# Side-chain replacements in a minibinder against ZnuA

The surface this binder covers consists of a short loop, the helix rising from it and a second helix alongside. It belongs to ZnuA, the high-affinity zinc uptake system protein of Gammaproteobacteria. The structures and binding effects described here are all computer predictions, not measurements.

Target sequence: MAEQSDKIKAQLAPFKEKGFFVFHDAYGYFNDAYGLKQMGYFTINPLVAPGAKTLAHIKEEIAEHRVNCLFAEPQFTPKVIESLAKGTAVNVGRLDPIGDGVELGANSYANFLQATADSYAQCLSK

Starting binder, 87 residues: SRELRKLKEIIKKMLEEIVKKLKKQGKDVDKLELIAENFNVHDEEDVRYVADVVREAMPEDDEELKEMLDELMEKLKEYLEMMKQNQ

In silico complex, binder last:
Amino acid sequence: MAEQSDKIKAQLAPFKEKGFFVFHDAYGYFNDAYGLKQMGYFTINPLVAPGAKTLAHIKEEIAEHRVNCLFAEPQFTPKVIESLAKGTAVNVGRLDPIGDGVELGANSYANFLQATADSYAQCLSK
Amino acid sequence: SRELRKLKEIIKKMLEEIVKKLKKQGKDVDKLELIAENFNVHDEEDVRYVADVVREAMPEDDEELKEMLDELMEKLKEYLEMMKQNQ
């Protein structure tokens, strides 16, 4: 745990200044622990589309070059994220808030943390 | 919910008409297109943002666009009231 946490901190250290939005606000525990710059989220409830104020705000942040990544959920990219990324330098990544792709077992939490770190690094390194 | 979906489609069409007219005038419609393509409003603050985006793009002396904005605002208000009733 402590050794893994140090490895994740080292892995993510280059990306601490890179801003991003997540689709659903489920990553506070991770972002607080590893100092990542979550600027906001698209929706509180992933079954509910974001409103006009939220979309306008995210578009403005992208136009000001403050956003490196928009994170979709694992199975598909919402059309709103595709609309926002079109014609911009922003990258689209993927995060899994519940760890569906992580095997259950004695190491499930450690594996989930590493998978989350890898997902962040994969988009933020672009 | 059927009535909400119909009203939402009416609002989307009104937004598309406004975008079309503004594009024809050479105005910057990037924000408004995003909003029209992904239209949703949850509260009066969202409605105010839609109105503000239209006003930012529209010329001061276009009476037709002013009327279109007024009609849009009426439909947006109707949409929010219907949402409150269906909760």
């Amino acid at each position: 745990m402590a050794e893994q946490s140090d490895k994740i901190k080292a892995q993510l250290a280059p990306f601490k200044e890179k801003g991003f939005f997540v689709f659903h606000d489920a990553y506070g525990y991770f972002n607080d622990a590893y100092g990542l710059k979550q600027m906001g989220y698209f929706t509180i409830n992933p079954l509910v589309a974001p409103g006009a104020k939220t979309l306008a705000h995210i578009k403005e942040e992208i136009a000001e070059h403050r956003v490196n990544c928009l994170f979709a959920e694992p199975q598909f990219t919402p059309k709103v994220i595709e609309s926002l990324a079109k014609g911009t330098a922003v990258n689209v990544g993927r995060l899994d808030p519940i760890g569906d792709g992580v095997e259950l077992g004695a190491n499930s939490y450690a594996n989930f943390l590493q998978a989350t770190a890898d997902s962040y690094a994969q988009c933020l390194s672009k | 919910s059927r009535e909400l979906r119909k009203l939402k489609e009416i609002i989307k069409k009104m937004l598309e008409e406004i975008v079309k007219k503004l594009k024809k005038q050479g105005k910057d419609v990037d924000k408004l297109e995003l909003i029209a393509e992904n239209f949703n409003v949850h509260d009066e603050e969202d409605v105010r943002y839609v109105a503000d985006v239209v006003r930012e793009a529209m010329p001061e002396d276009d009476e037709e666009l002013k009327e279109m904005l007024d009609e849009l605002m009426e439909k947006l208000k109707e949409y929010l009231e219907m949402m409150k009733q269906n909760q």

The binder meets the target through its second and third helices and the loop between them. Each step makes one replacement in the running best and is compared with that design.

## Step 1: N40L

Binder loop residue N40 rests on target A49, hydrogen-bonds to its backbone, and shares a backbone-to-backbone bond with target A52. What does leucine do here?

The variant ranks far lower and is dropped. No reliable pose emerges, so one can only infer that a purely hydrophobic side chain suits this exposed backbone poorly.

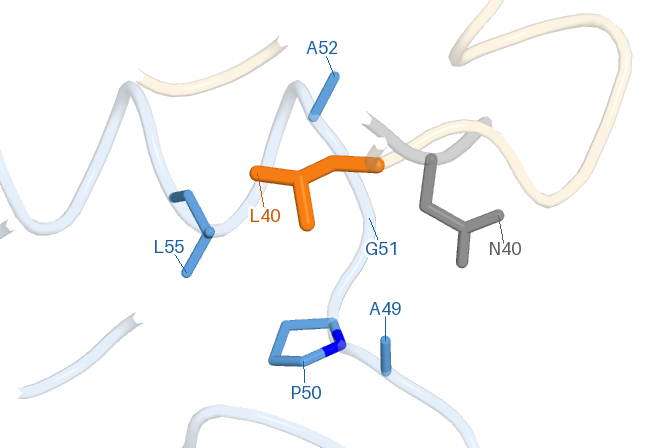
N40L beside target A49, G51 and A52, with the old side chain gray, the new one orange and target residues blue. Throughout, dashed lines are the polar contacts of just the one model drawn; the text follows the consensus of the predictions, so the two can differ.

## Step 2: D46N

D46, in the binder's third helix, touches target G51 and hydrogen-bonds to the backbone of A52 and K53. How does neutral asparagine compare?

It is predicted to diminish binding sharply, and D46 stays. The variant cannot be placed with confidence. Target A52 and K53 begin a helix, where free backbone NH groups probably favor a negative charge.

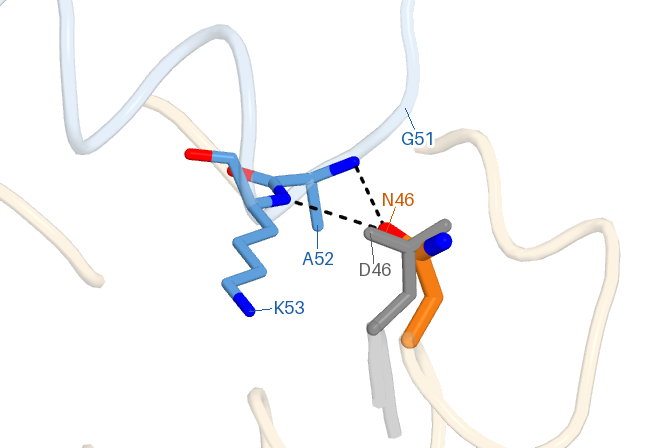
D46N with target G51, A52 and K53.

## Step 3: N38D

Binder loop residue N38 lies against target V80 and hydrogen-bonds to S83. What happens with aspartate?

The modelled interaction gets much weaker, so N38 stays. There is no dependable pose to inspect, but aspartate removes a hydrogen-bond donor and may put charge too near the target's hydrophobic V80.

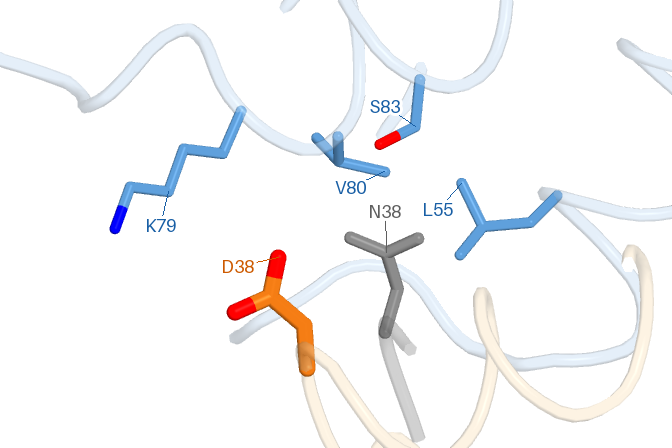
N38D with target L55, K79, V80 and S83.

## Step 4: H42N

H42, in the binder loop, hydrogen-bonds to the target backbone at A49 and G51. How does the smaller asparagine fare?

It ranks higher, and H42N enters the running best. N42 keeps only the bond to A49, while binder E37 gains a hydrogen bond to target S83 and a salt bridge to target K86. The benefit may come from a small shift in how the binder sits.

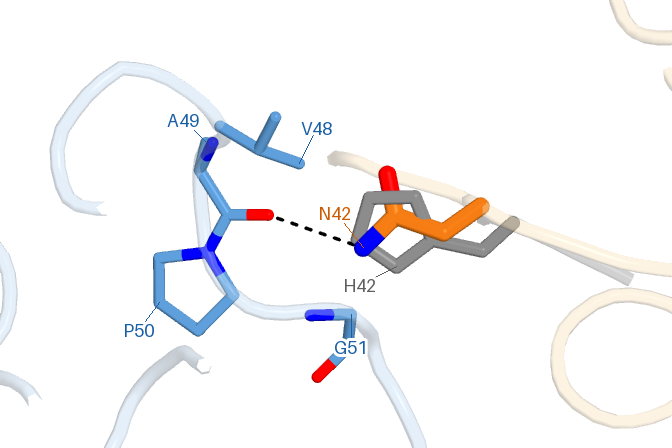
H42N with target V48, A49, P50 and G51.

## Step 5: N40V

Binder N40 bonds to the target backbone at A49 and A52. What if it becomes valine?

This is expected to reduce affinity greatly and is discarded. The binder's placement is uncertain. Like leucine, valine offers the target loop no polar side-chain group, which may explain their similar results.

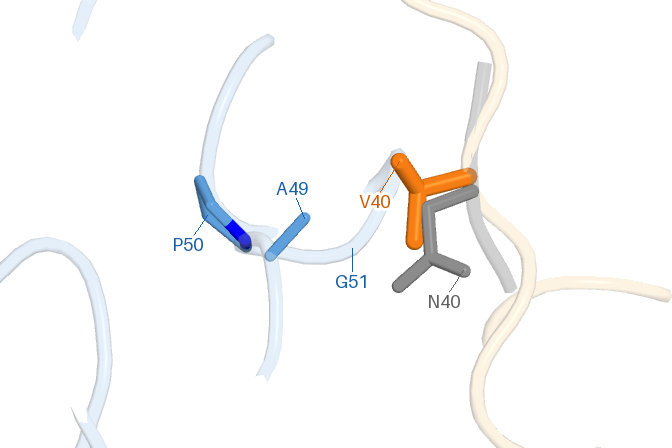
N40V with target A49, P50 and G51.

## Step 6: N40S

Serine is small and polar. What does it do in place of binder N40, whose amide reaches target A49?

The design ranks far lower, and N40 remains. S40 keeps the backbone bond to target A52 but loses A49, probably because it is too short. Binder L34 also parts from target S83, and binder E37 from target K86.

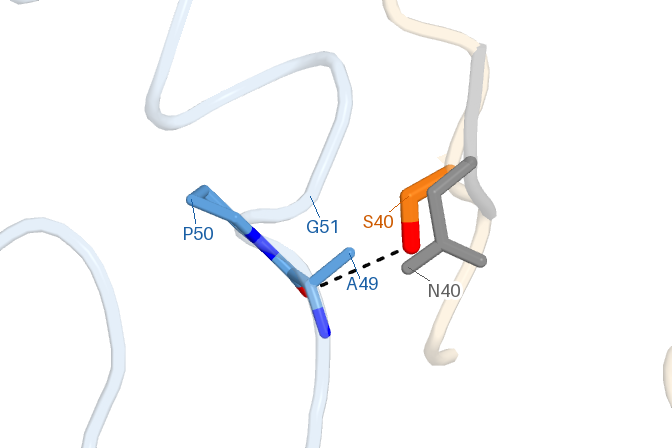
N40S with target A49, P50 and G51.

## Step 7: N38W

Binder N38 contacts target V80 and S83. What follows when it becomes a bulky tryptophan?

Predicted binding is about unchanged, and the running best keeps N38. W38 spreads over target L55, K79, V80 and S83 without the hydrogen bond to S83. Binder L34 loses target S83, and binder E37 loses S83 and K86, so broader packing may just offset these losses.

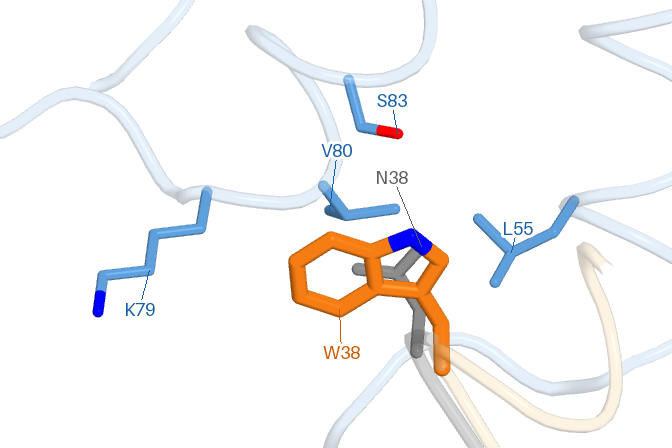
N38W with target L55, K79, V80 and S83.

## Step 8: N38I

How does branched, nonpolar isoleucine compare with binder N38 beside target V80 and S83?

The modelled interaction becomes far weaker, and the replacement is set aside. I38 touches target L55 and S83 but gives up V80 and the hydrogen bond, while binder L34 loses S83. Hydrophobicity alone seems insufficient here.

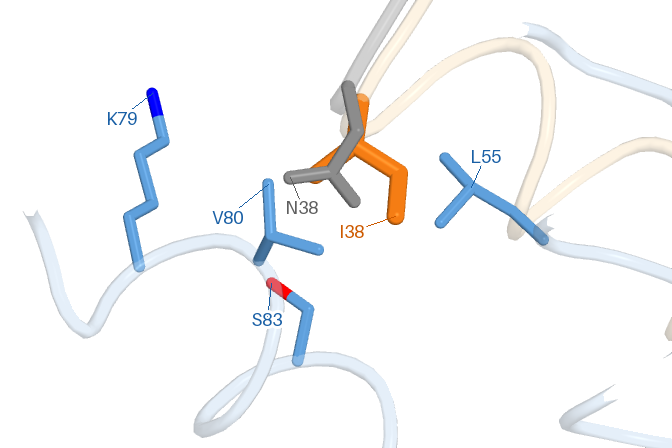
N38I with target L55, K79, V80 and S83.

## Step 9: N38K

What if a long, positive lysine takes binder N38's place against target V80 and S83?

It is predicted to diminish binding severely and is not kept. No trustworthy pose results. Charge beside target V80 may be costly, as with aspartate, and target K79 could add repulsion.

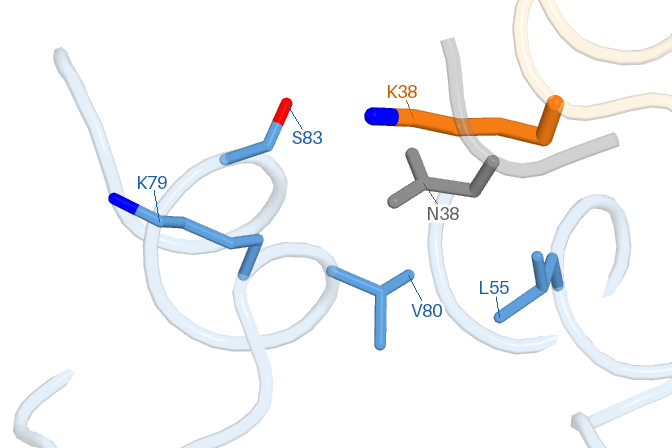
N38K with target L55, K79, V80 and S83.

## Step 10: L34Y

L34, in the binder's second helix, nestles among target L55, K59, S83 and L84. How does tyrosine fare there?

It ranks far lower, so L34 stays. Y34 retains only L55 and L84. Binder I35 loses target A52, and binder E37 loses target S83 and K86, suggesting that the larger ring disturbs the surrounding fit.

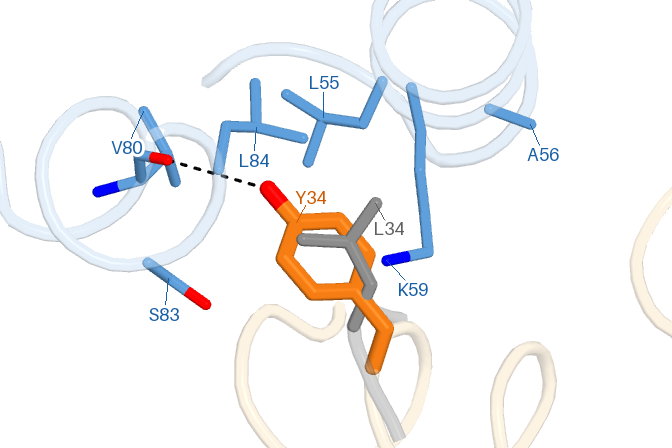
L34Y with target L55, K59, S83 and L84.

## Step 11: N38H

Binder N38 still touches target V80 and hydrogen-bonds to S83. What does histidine change?

It is expected to enhance affinity and joins the running best. H38 preserves the V80 contact and the hydrogen bond while also lying against target K79 and S83. The compact ring's mix of packing and polarity apparently outweighs binder L34 losing target S83 and binder E37 losing target K86.

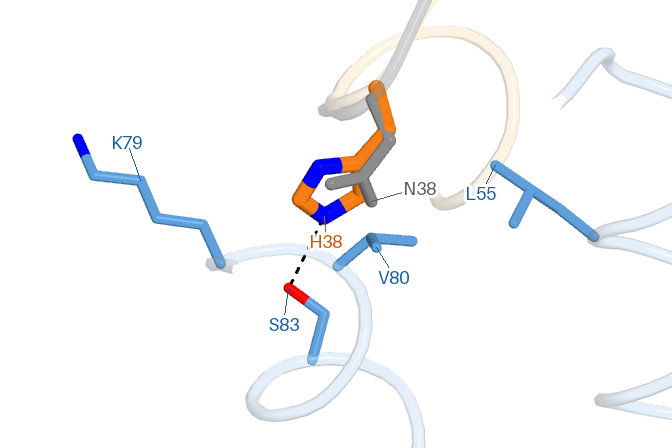
N38H with target L55, K79, V80 and S83.

## Step 12: Y49M

Y49, in the binder's third helix, now leans on target K53 and A56. What happens with methionine?

The modelled interaction gets stronger, and Y49M is carried forward. M49 keeps those contacts and adds target A52, while binder K31 reaches target A56. A flexible chain probably follows this alanine-lined surface more closely than a rigid ring does.

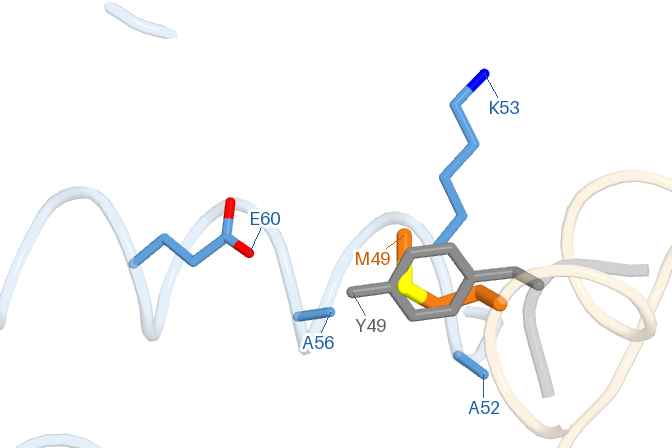
Y49M with target A52, K53, A56 and E60.

## Step 13: N42H

Binder N42 hydrogen-bonds to the backbone of target A49. What does restoring histidine do?

The design ranks about the same, and N42 is retained. H42 makes the same bond, without its original one to target G51. Asparagine's earlier advantage may therefore depend on the rest of the interface.

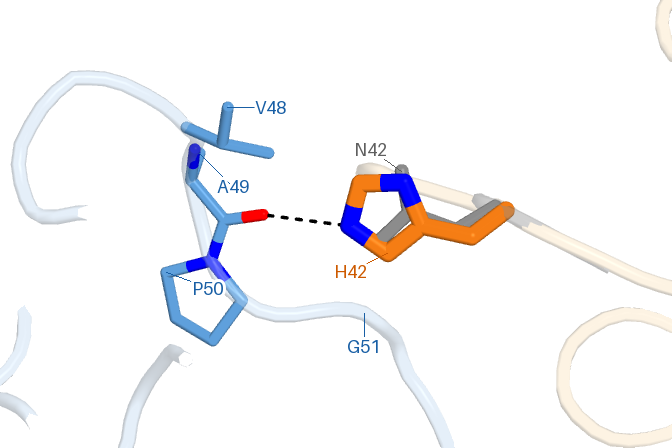
N42H with target V48, A49, P50 and G51.

## Step 14: N40Q

Binder N40 holds target A49 and A52. How does glutamine, a longer amide, compare?

Expected affinity holds roughly level, and N40 stays. Q40 keeps the backbone bond to A52 and trades the hydrogen bond to A49 for packing along target A49, P50 and G51. That bond thus seems dispensable when a polar side chain is long enough to lie along the loop.

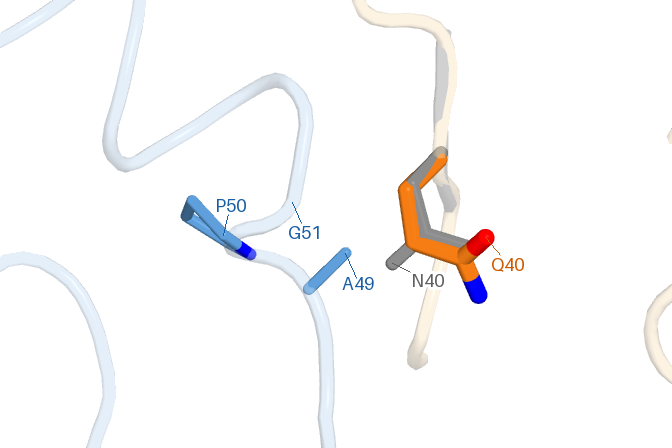
N40Q with target A49, P50 and G51.

## Step 15: D46F

Binder D46 touches target G51 and caps the helix at A52 and K53. What does phenylalanine do in its place?

It is predicted to diminish binding greatly and is rejected. The binder adopts a different pose, in which F46 has no consistent contact with the target. As with asparagine, the likely cause is loss of the charged cap.

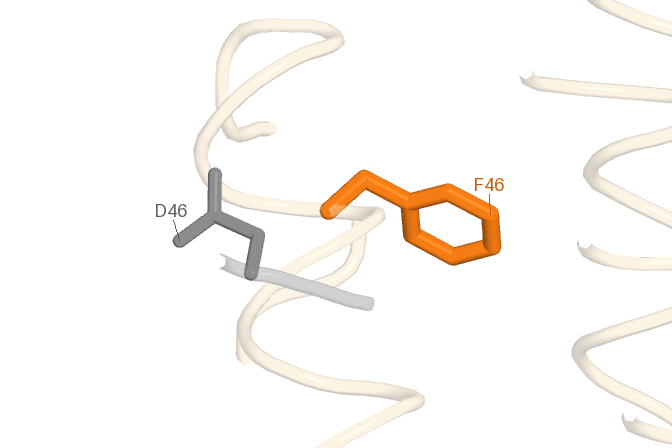
D46F with the old binder laid onto the new pose, and no target residue near enough to draw.

## Step 16: L34R

Binder L34 now sits against target L55, K59 and L84. What if it becomes arginine?

The variant ranks far lower, leaving the running best unchanged. No convincing pose is found. A long, positive side chain plausibly fits poorly between the target's leucines and next to its K59.

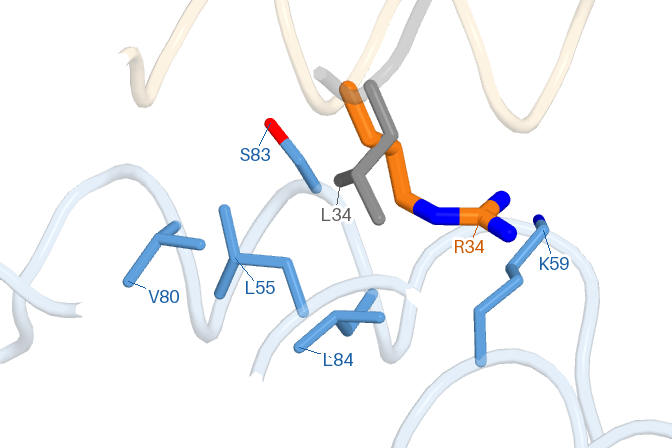
L34R laid onto the earlier design's pose, with target L55, K59, V80, S83 and L84.

## The design with N38H, H42N and Y49M

The overall best carries these three replacements. It ranks far higher than the start, and its interface is predicted with confidence.

Final sequence: SRELRKLKEIIKKMLEEIVKKLKKQGKDVDKLELIAEHFNVNDEEDVRMVADVVREAMPEDDEELKEMLDELMEKLKEYLEMMKQNQ

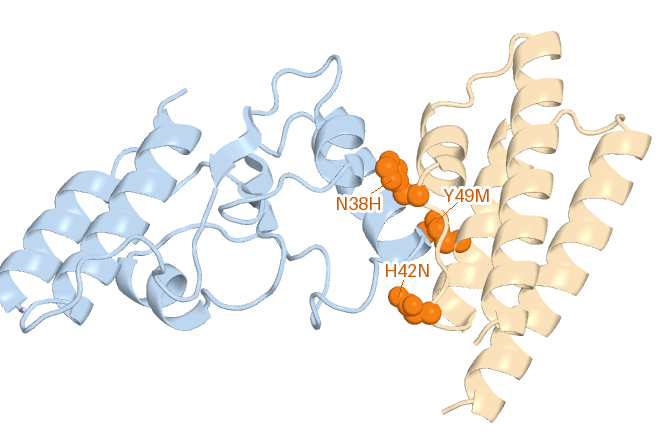
The whole final complex, with the target pale blue, the binder pale orange and the changed side chains as orange spheres.

## What ZnuA wants from a binder

Along the target's loop and the start of the following helix, the predictions favor polar partners for exposed backbone. That means aspartate at binder position 46, asparagine or glutamine at 40, and asparagine at 42, where histidine does about as well in the final setting.

Against the target helices, they favor leucine at binder position 34 for target L55 and L84, and flexible methionine at 49 for target A52, K53 and A56. Binder position 38 appears to want a flat, largely neutral side chain with a hydrogen-bond donor, histidine being the best tried. Binder K31 and E45 add salt bridges to target E60 and K53, and binder I35 touches target A52, though none of these positions is tested.

The predictions argue against asparagine or phenylalanine at binder position 46, hydrophobic or very short side chains at 40, charged residues or isoleucine at 38, and tyrosine or arginine at 34.